# Nanobody design against an Ecp2 effector domain protein

The target was an Ecp2 effector protein domain-containing protein from Xylariales.

Target sequence: MRFVVSTLPAIALFSKLAIAQDDQWGIWFFSDGCHDTNGYSGTPGDKDKVLTCMPAQTSDPDGNEVPGPYTNIVTSNFESLGMKATLWNDTVCRELITTIDTDGCQVVPANNQIQAFNIGPK

Starting nanobody, numbered sequentially: QVQLVESGGGLVQAGGSLRLSCAASGSILSFLNMGWYRQAPGKERELVAAINIVIDETYYADSVKGRFTISRDNAKNTVYLQMNSLKPEDTAVYYCAANLKYRPNTYWGQGTQVTVSS

Backbone model:
Amino acid sequence: MRFVVSTLPAIALFSKLAIAQDDQWGIWFFSDGCHDTNGYSGTPGDKDKVLTCMPAQTSDPDGNEVPGPYTNIVTSNFESLGMKATLWNDTVCRELITTIDTDGCQVVPANNQIQAFNIGPK
Amino acid sequence: QVQLVESGGGLVQAGGSLRLSCAASGSILSFLNMGWYRQAPGKERELVAAINIVIDETYYADSVKGRFTISRDNAKNTVYLQMNSLKPEDTAVYYCAANLKYRPNTYWGQGTQVTVSS
């Protein structure tokens, strides 16, 4: 993390203010609410990173893949970075479930199983 | 490498209270989840309470709802478990654990004994 440091002879507390912003979005898939310890997701990204038709996967704390169905999704920094996720019912990204462009704990609409997803700008 | 250090365990009478602390050696904002697990002799380790660091949501096992409260202090990189109305069945070794946001890594503390006498 880098920031431009101006000379502040009094208090340099401001050297940490801009760092509180997270310049990376994240997305995580969960099987039992948004508290499941099996919530590891794939690669995070900045506003320029685009993912196209990526498999929706998660891992348990030991690193083993946990199969779906995934019932919940956590998104972070989508609103601030102008990102959206597109969720698909199939592995070749033809059957749309929904799009998500907000942050927080999301619920997968009934009768759907997330198989793949895209990440890109709104 | 993150280290987690638990403290605050001990012997307490039924109906009493204890507060466990879990201090992380680095920023807890690097975690997806932090939580408390417990393991009684002859039983499997079970999740007691957790906090999702990313969305600031808490979870409690049914056996502890209304009695235990998980909280955090980001400035001290510490998570707490306030345990009230303790029962003998709460007797266990309590472990702090934390999952990284972007890798399938879990860090575990060494554990702290909680013993609730009747």

All structures and binding effects described here were predicted by computation, and none was measured.

## CDR2 and CDR1 side chains

The first variant changed the nanobody's tyrosine 59 to threonine in CDR2. Tyr59 had no assignable contacts, because the starting design could not be placed reliably on the target. The substitution was predicted to weaken binding and was dropped. The variant's placement was also uncertain, leaving no structural explanation.

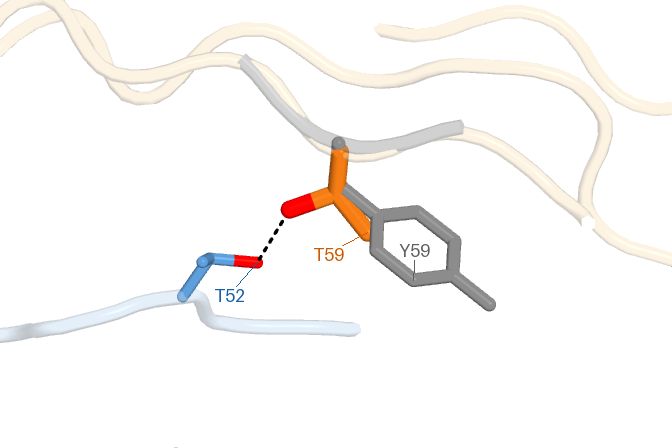
Tyrosine 59 to threonine near target Thr52, with the old binder laid onto the new pose, the old side chain gray, the new one orange and target residues blue. Throughout, dashed lines are the polar contacts of just the one model drawn; the discussion ignores those that don't recur across predictions.

The next variant changed leucine 32 to isoleucine in CDR1, where the original residue likewise had no known partners. It was expected to be a much stronger binder and became the best design so far. The nanobody now had a defined pose, with Ile32 against the target's Trp28, Phe30 and Tyr40. Leucine and isoleucine are equal in size and both hydrophobic, so shape probably mattered: isoleucine branches nearer the backbone, which may suit this aromatic cluster.

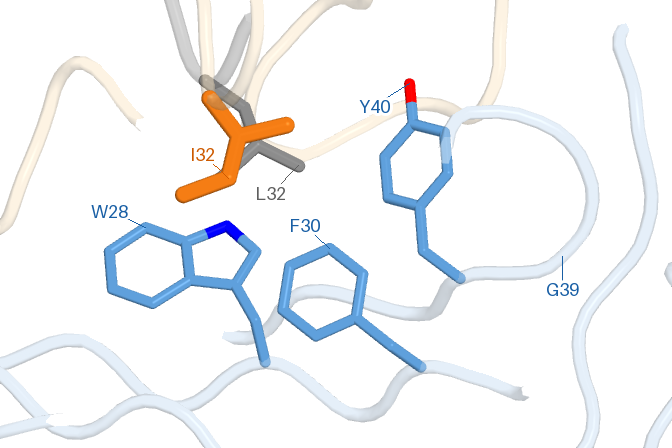
Leucine 32 to isoleucine, with target Trp28, Phe30, Gly39 and Tyr40.

## CDR3 and the neighboring CDR1 contacts

In CDR3, the substitution of tyrosine 102 to tryptophan replaced a ring that lay across target Trp28, Gly42, Thr43 and Pro44. Predicted binding was essentially unchanged, and tyrosine stayed. Tryptophan covered the same surface and reached Gly26, while the backbone of binder Arg103 gained a hydrogen bond to target Tyr40. The site apparently had room for a larger ring but little use for it.

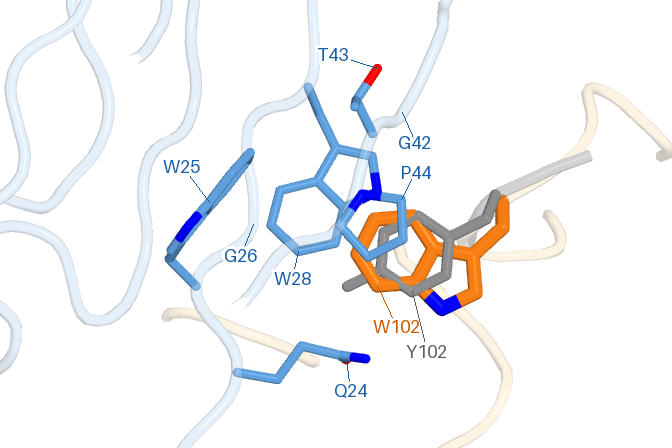
Tyrosine 102 to tryptophan, with target residues including Gly26, Trp28, Gly42, Thr43 and Pro44.

One variant combined isoleucine 32 to threonine, asparagine 33 to aspartate and threonine 106 to proline. On the target, Ile32 had occupied the aromatic cluster, Asn33 had touched His35 and hydrogen-bonded to the Asp36 backbone, and Thr106 had grazed Thr37. The combination was computed to be unfavorable and was discarded. The nanobody bound differently in this model, with Thr32 on target Met54, Asp33 against Leu51 and hydrogen-bonded to Thr52, and Pro106 on Lys49. A more polar CDR1 may have suited the original site less well, though no single substitution could be blamed.

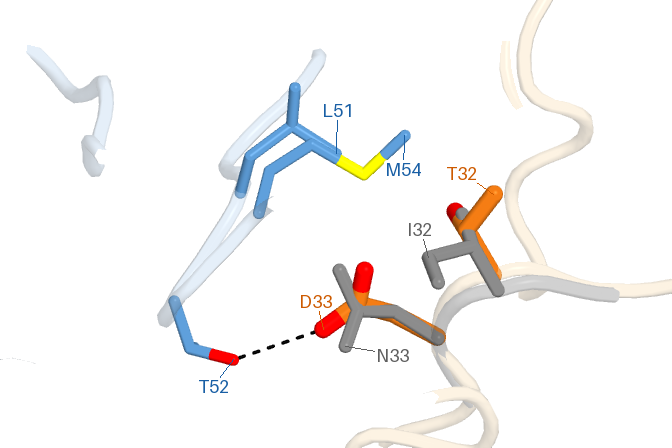
Asparagine 33 to aspartate and isoleucine 32 to threonine, with target Leu51, Thr52 and Met54 and the old binder laid onto the new pose.

The substitution of asparagine 99 to serine shortened a CDR3 residue that rested against target Thr37 and Tyr40 and hydrogen-bonded to the Thr37 backbone. It was predicted to strengthen binding and was carried forward. Ser99 retained only the Tyr40 contact, so the gain did not come from added contacts there. A smaller side chain may have let the loop settle more comfortably.

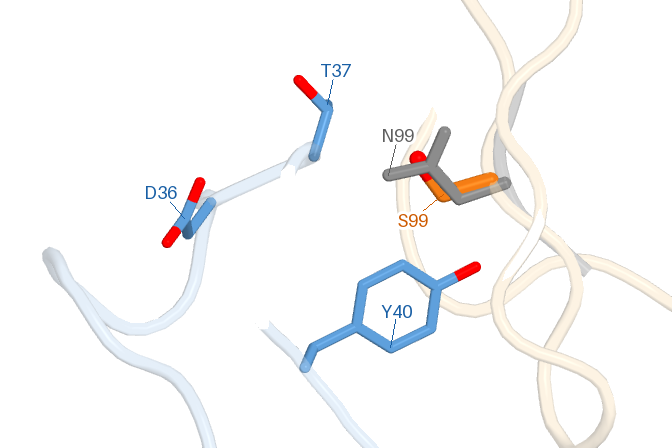
Asparagine 99 to serine, with target Asp36, Thr37 and Tyr40.

Changing serine 99 to threonine then added a methyl group to the residue touching target Tyr40. This variant was inferior by the score, so serine remained. Thr99 contacted Thr37 and hydrogen-bonded to its backbone, but both it and binder Pro104 lost touch with Tyr40. As with asparagine, the hydrogen bond did not appear to pay for the extra bulk.

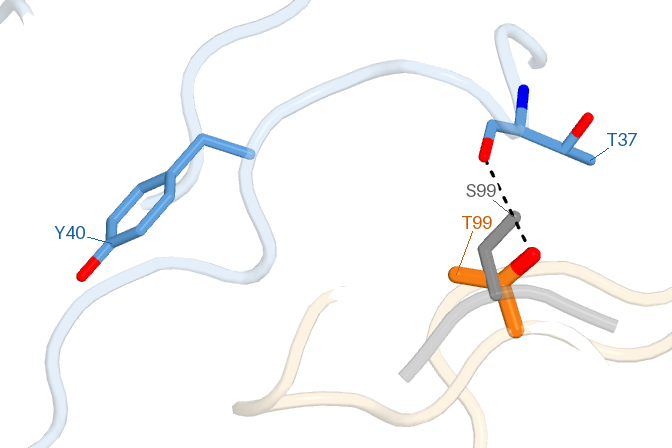
Serine 99 to threonine, with target Thr37 and Tyr40.

Next came asparagine 33 to valine, tyrosine 102 to phenylalanine and asparagine 105 to tyrosine. Asn33 had touched target His35 and hydrogen-bonded to the backbone of Cys34 and Asp36. Tyr102 had covered the patch from Trp28 to Pro44, and Asn105 had touched Pro61 while its backbone bonded to Tyr40. Together the substitutions were expected to enhance affinity, and all were kept in the new best design so far.

Val33 sat against target Phe30, His35 and Thr37, Phe102 kept the old ring's contacts, and Tyr105 preserved the backbone bond but left Pro61. Binder Ser99 gained a hydrogen bond to target Thr37, and the Arg103 backbone gained one to Tyr40. Meanwhile binder Tyr37 and Thr106 lost their bonds to Thr37, and Leu47 left His35. Valine plausibly extended the hydrophobic contact beside Ile32, but its contribution was not isolated.

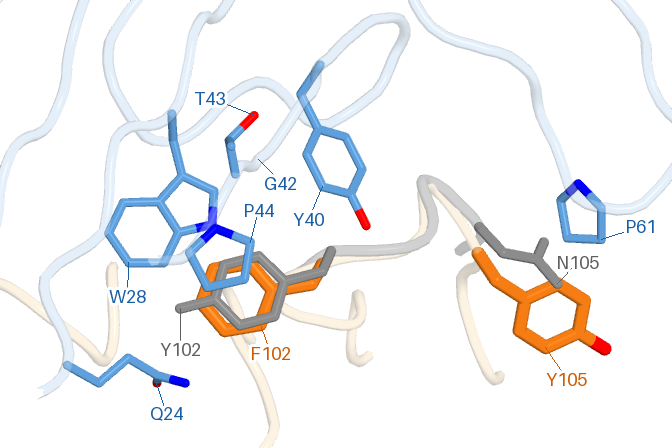
Tyrosine 102 to phenylalanine and asparagine 105 to tyrosine, with target residues including Trp28, Tyr40, Pro44 and Pro61.

## CDR2 and the loops beside it

Another variant joined tyrosine 59 to phenylalanine, leucine 100 to isoleucine and arginine 103 to phenylalanine. Tyr59 had leaned on target His35, the backbones of Leu100 and Arg103 had hydrogen-bonded to Tyr40, and Arg103 had also touched Pro61. Binding was predicted to weaken sharply, and the set was rejected. No reliable pose remained. Backbone bonds depend on loop shape, so the new CDR3 side chains may have disturbed them, although the missing hydroxyl at position 59 could also have mattered.

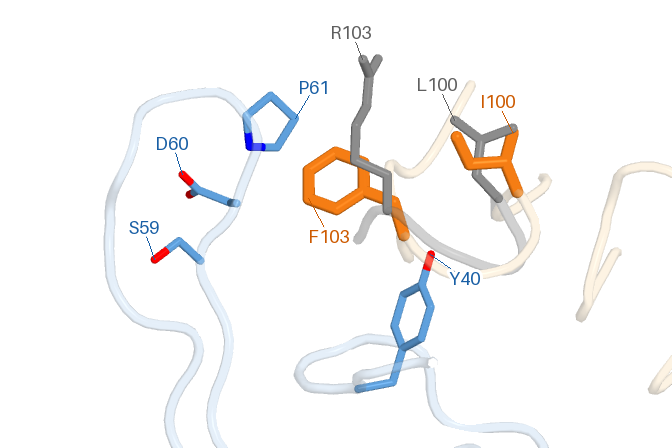
Arginine 103 to phenylalanine and leucine 100 to isoleucine, laid onto the earlier design's pose, with target Tyr40, Ser59, Asp60 and Pro61.

The single substitution of tyrosine 59 to glycine removed the side chain that met target His35. It was computed to be strongly unfavorable, and Tyr59 stayed. The pose shifted, and Gly59 found no consistent partner. The ring probably helped hold the nanobody in place, and glycine may also have loosened the local backbone.

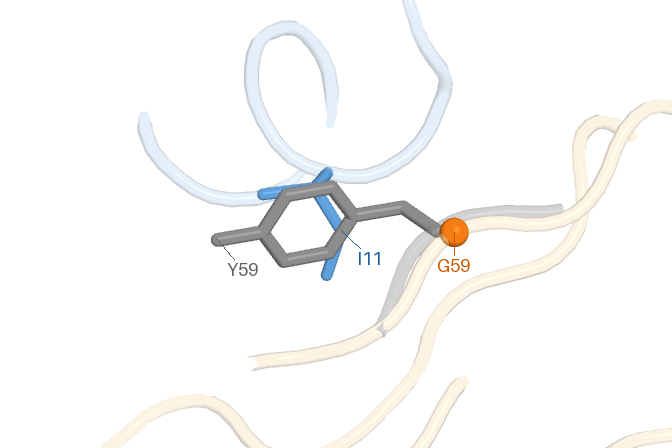
Tyrosine 59 to glycine, with target Ile11 and the old binder laid onto the new pose.

The following variant carried alanine 50 to threonine, valine 54 to tyrosine and phenylalanine 102 to histidine. Ala50 had only brushed target His35, while Val54 and Phe102 both touched Trp28, with Phe102 extending over Gly42 to Pro44. The variant was expected to be a far weaker binder and was set aside. It could not be positioned with confidence. Crowding in CDR2 and a more polar ring in CDR3 were both possible causes.

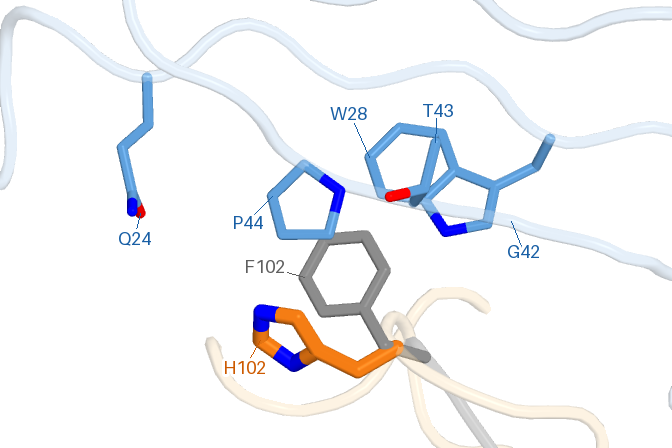
Phenylalanine 102 to histidine, with target Gln24, Trp28, Gly42, Thr43 and Pro44.

The substitutions isoleucine 32 to methionine, valine 54 to isoleucine and lysine 101 to threonine all involved residues touching target Trp28. Ile32 also met Phe30 and Tyr40, and the Lys101 backbone hydrogen-bonded to Trp28. This set was expected to reduce affinity greatly and was not kept. Each new residue retained its predecessor's partners, but binder Val33 left target Phe30, and the hydrogen bonds from Ser99 to Thr37 and from Arg103 to Tyr40 disappeared. Altered shapes around Trp28 may have displaced neighboring parts of the interface.

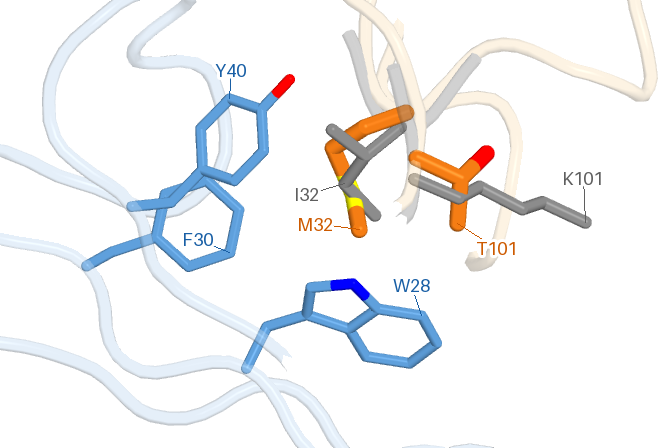
Isoleucine 32 to methionine and lysine 101 to threonine, with target Trp28, Phe30 and Tyr40.

A further variant combined isoleucine 55 to threonine, serine 99 to aspartate and leucine 100 to isoleucine. Ile55 had nestled against target Val74, Gly104 and Cys105. Ser99 had touched Tyr40 and bonded to Thr37, and the Leu100 backbone had bonded to Tyr40. The result was far inferior by the score and was discarded. With no dependable pose, the cause was unresolved. Threonine may have suited the nonpolar patch poorly, aspartate added bulk and charge at a seemingly tight site, and Ile100 had appeared in an earlier variant that lost its pose.

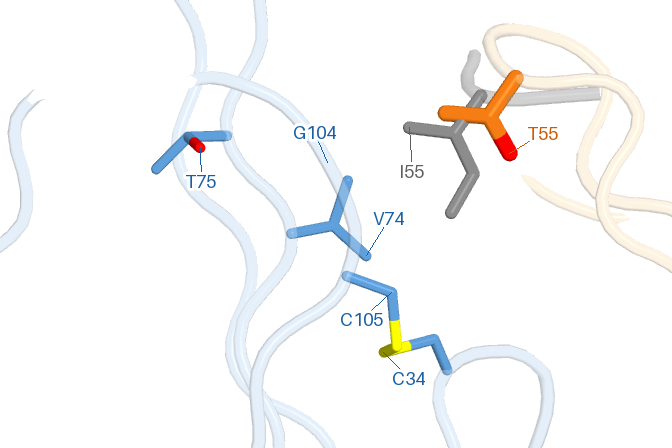
Isoleucine 55 to threonine, laid onto the earlier design's pose, with target residues including Val74, Gly104 and Cys105.

## CDR3 side chains and the edge of CDR2

The substitution of serine 99 to proline replaced the residue that touched target Tyr40 and hydrogen-bonded to Thr37. It was predicted to weaken binding severely, so Ser99 was retained. Pro99 lay against Thr37 and Gly39, binder Tyr37 gained a hydrogen bond to Thr37, and Lys101 formed a backbone bond with target Gly42. However, Tyr40 lost its contact with Ile32 and its bonds to the Leu100 and Arg103 backbones. Proline's rigid ring probably reshaped the loop, and the new contacts did not compensate.

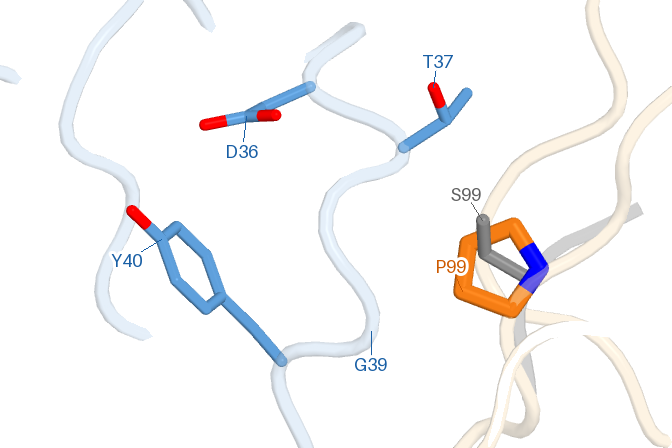
Serine 99 to proline, with target Asp36, Thr37, Gly39 and Tyr40.

Phenylalanine 102 to histidine was then tried alone, at the ring spanning target Trp28, Gly42, Thr43 and Pro44. The variant was expected to be a weaker binder and was dropped. His102 touched only Pro44, suggesting that a smaller, more polar ring could not cover this surface. The predicted loss was milder than when it had been combined with the substitutions at 50 and 54, so those probably did additional harm.

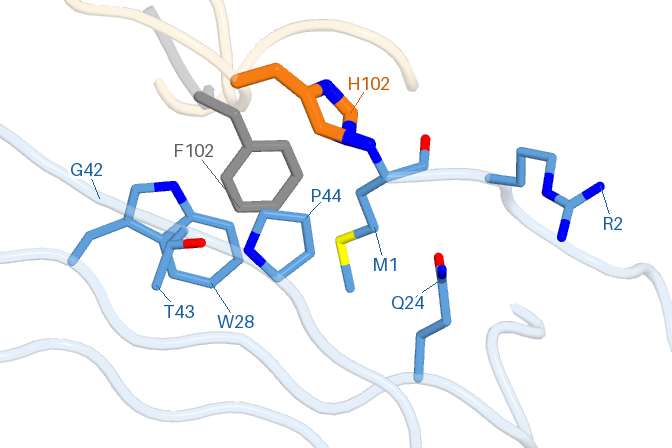
Phenylalanine 102 to histidine, with target residues including Trp28, Gly42, Thr43 and Pro44.

Changing phenylalanine 102 to tryptophan enlarged the ring over that same patch. This was computed to be about neutral, and phenylalanine stayed. Trp102 kept the existing contacts and again reached target Gly26. Covering Trp28 and Gly42 to Pro44 appeared to be sufficient.

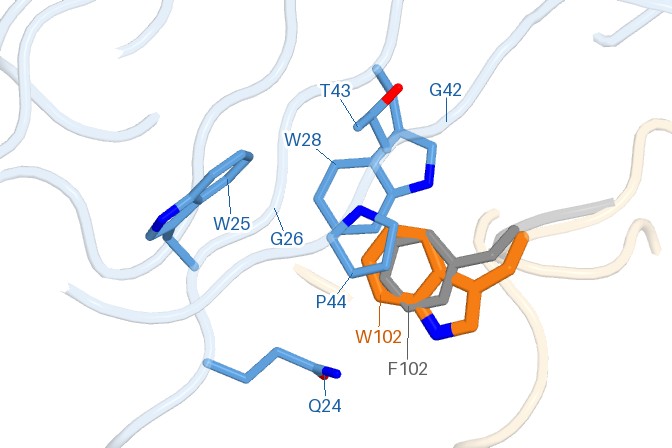
Phenylalanine 102 to tryptophan, with target residues including Gly26, Trp28, Gly42, Thr43 and Pro44.

In CDR2, glutamate 57 to glutamine removed the charge from a residue that made only glancing contact with target Cys105. The substitution was expected to reduce affinity substantially and was not adopted. The pose moved, Gln57 had no lasting target contact, binder Ile32 left target Tyr40, and Ser99 lost Thr37. The slight original contact did not explain so large an effect.

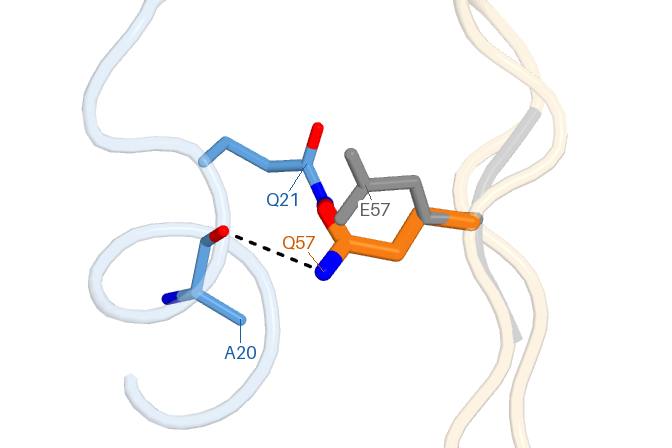
Glutamate 57 to glutamine, with target Ala20 and Gln21 and the old binder laid onto the new pose.

## The whole interface

The best design overall carried leucine 32 to isoleucine, asparagine 33 to valine, asparagine 99 to serine, tyrosine 102 to phenylalanine and asparagine 105 to tyrosine. It was expected to be a far stronger binder than the starting nanobody, and its interface was modelled with confidence.

Final nanobody: QVQLVESGGGLVQAGGSLRLSCAASGSILSFIVMGWYRQAPGKERELVAAINIVIDETYYADSVKGRFTISRDNAKNTVYLQMNSLKPEDTAVYYCAASLKFRPYTYWGQGTQVTVSS

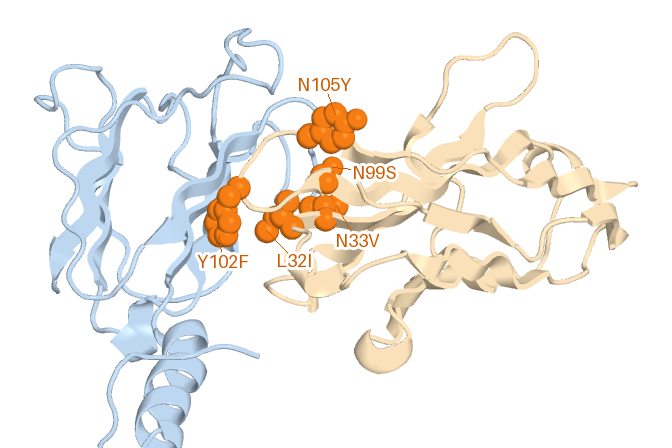
The final complex, with the target pale blue, the binder pale orange and side chains that differ from the start as orange spheres.

The predictions favored a close hydrophobic fit to the target's Trp28, Phe30 and Tyr40. Isoleucine at binder position 32 was the clearest preference, with Val33 and Val54 accompanying it. Position 102 favored a large aromatic ring over target Trp28 and Gly42 to Pro44, where phenylalanine, tyrosine and tryptophan all served. Position 99 favored a small serine beside target Thr37 and Tyr40.

The favored pose also used the CDR3 backbone, with Leu100, Arg103 and Tyr105 bonded to target Tyr40 and Lys101 to Trp28, while Pro104 rested on Tyr40, Asp60 and Val66. In CDR2, Asn52 bonded to the target's Cys34 backbone, Ile55 covered Val74, Gly104 and Cys105, and Tyr59 met His35.

The predictions argued against histidine at 102, bulkier or rigid residues at 99, removing the ring at 59 and swapping Glu57 for glutamine. Polar residues at 32 and 55 and isoleucine at 100 were also suspect, though they were tried only in combinations. Added contacts alone did not reliably improve predicted binding, especially when existing contacts with target Tyr40 were lost.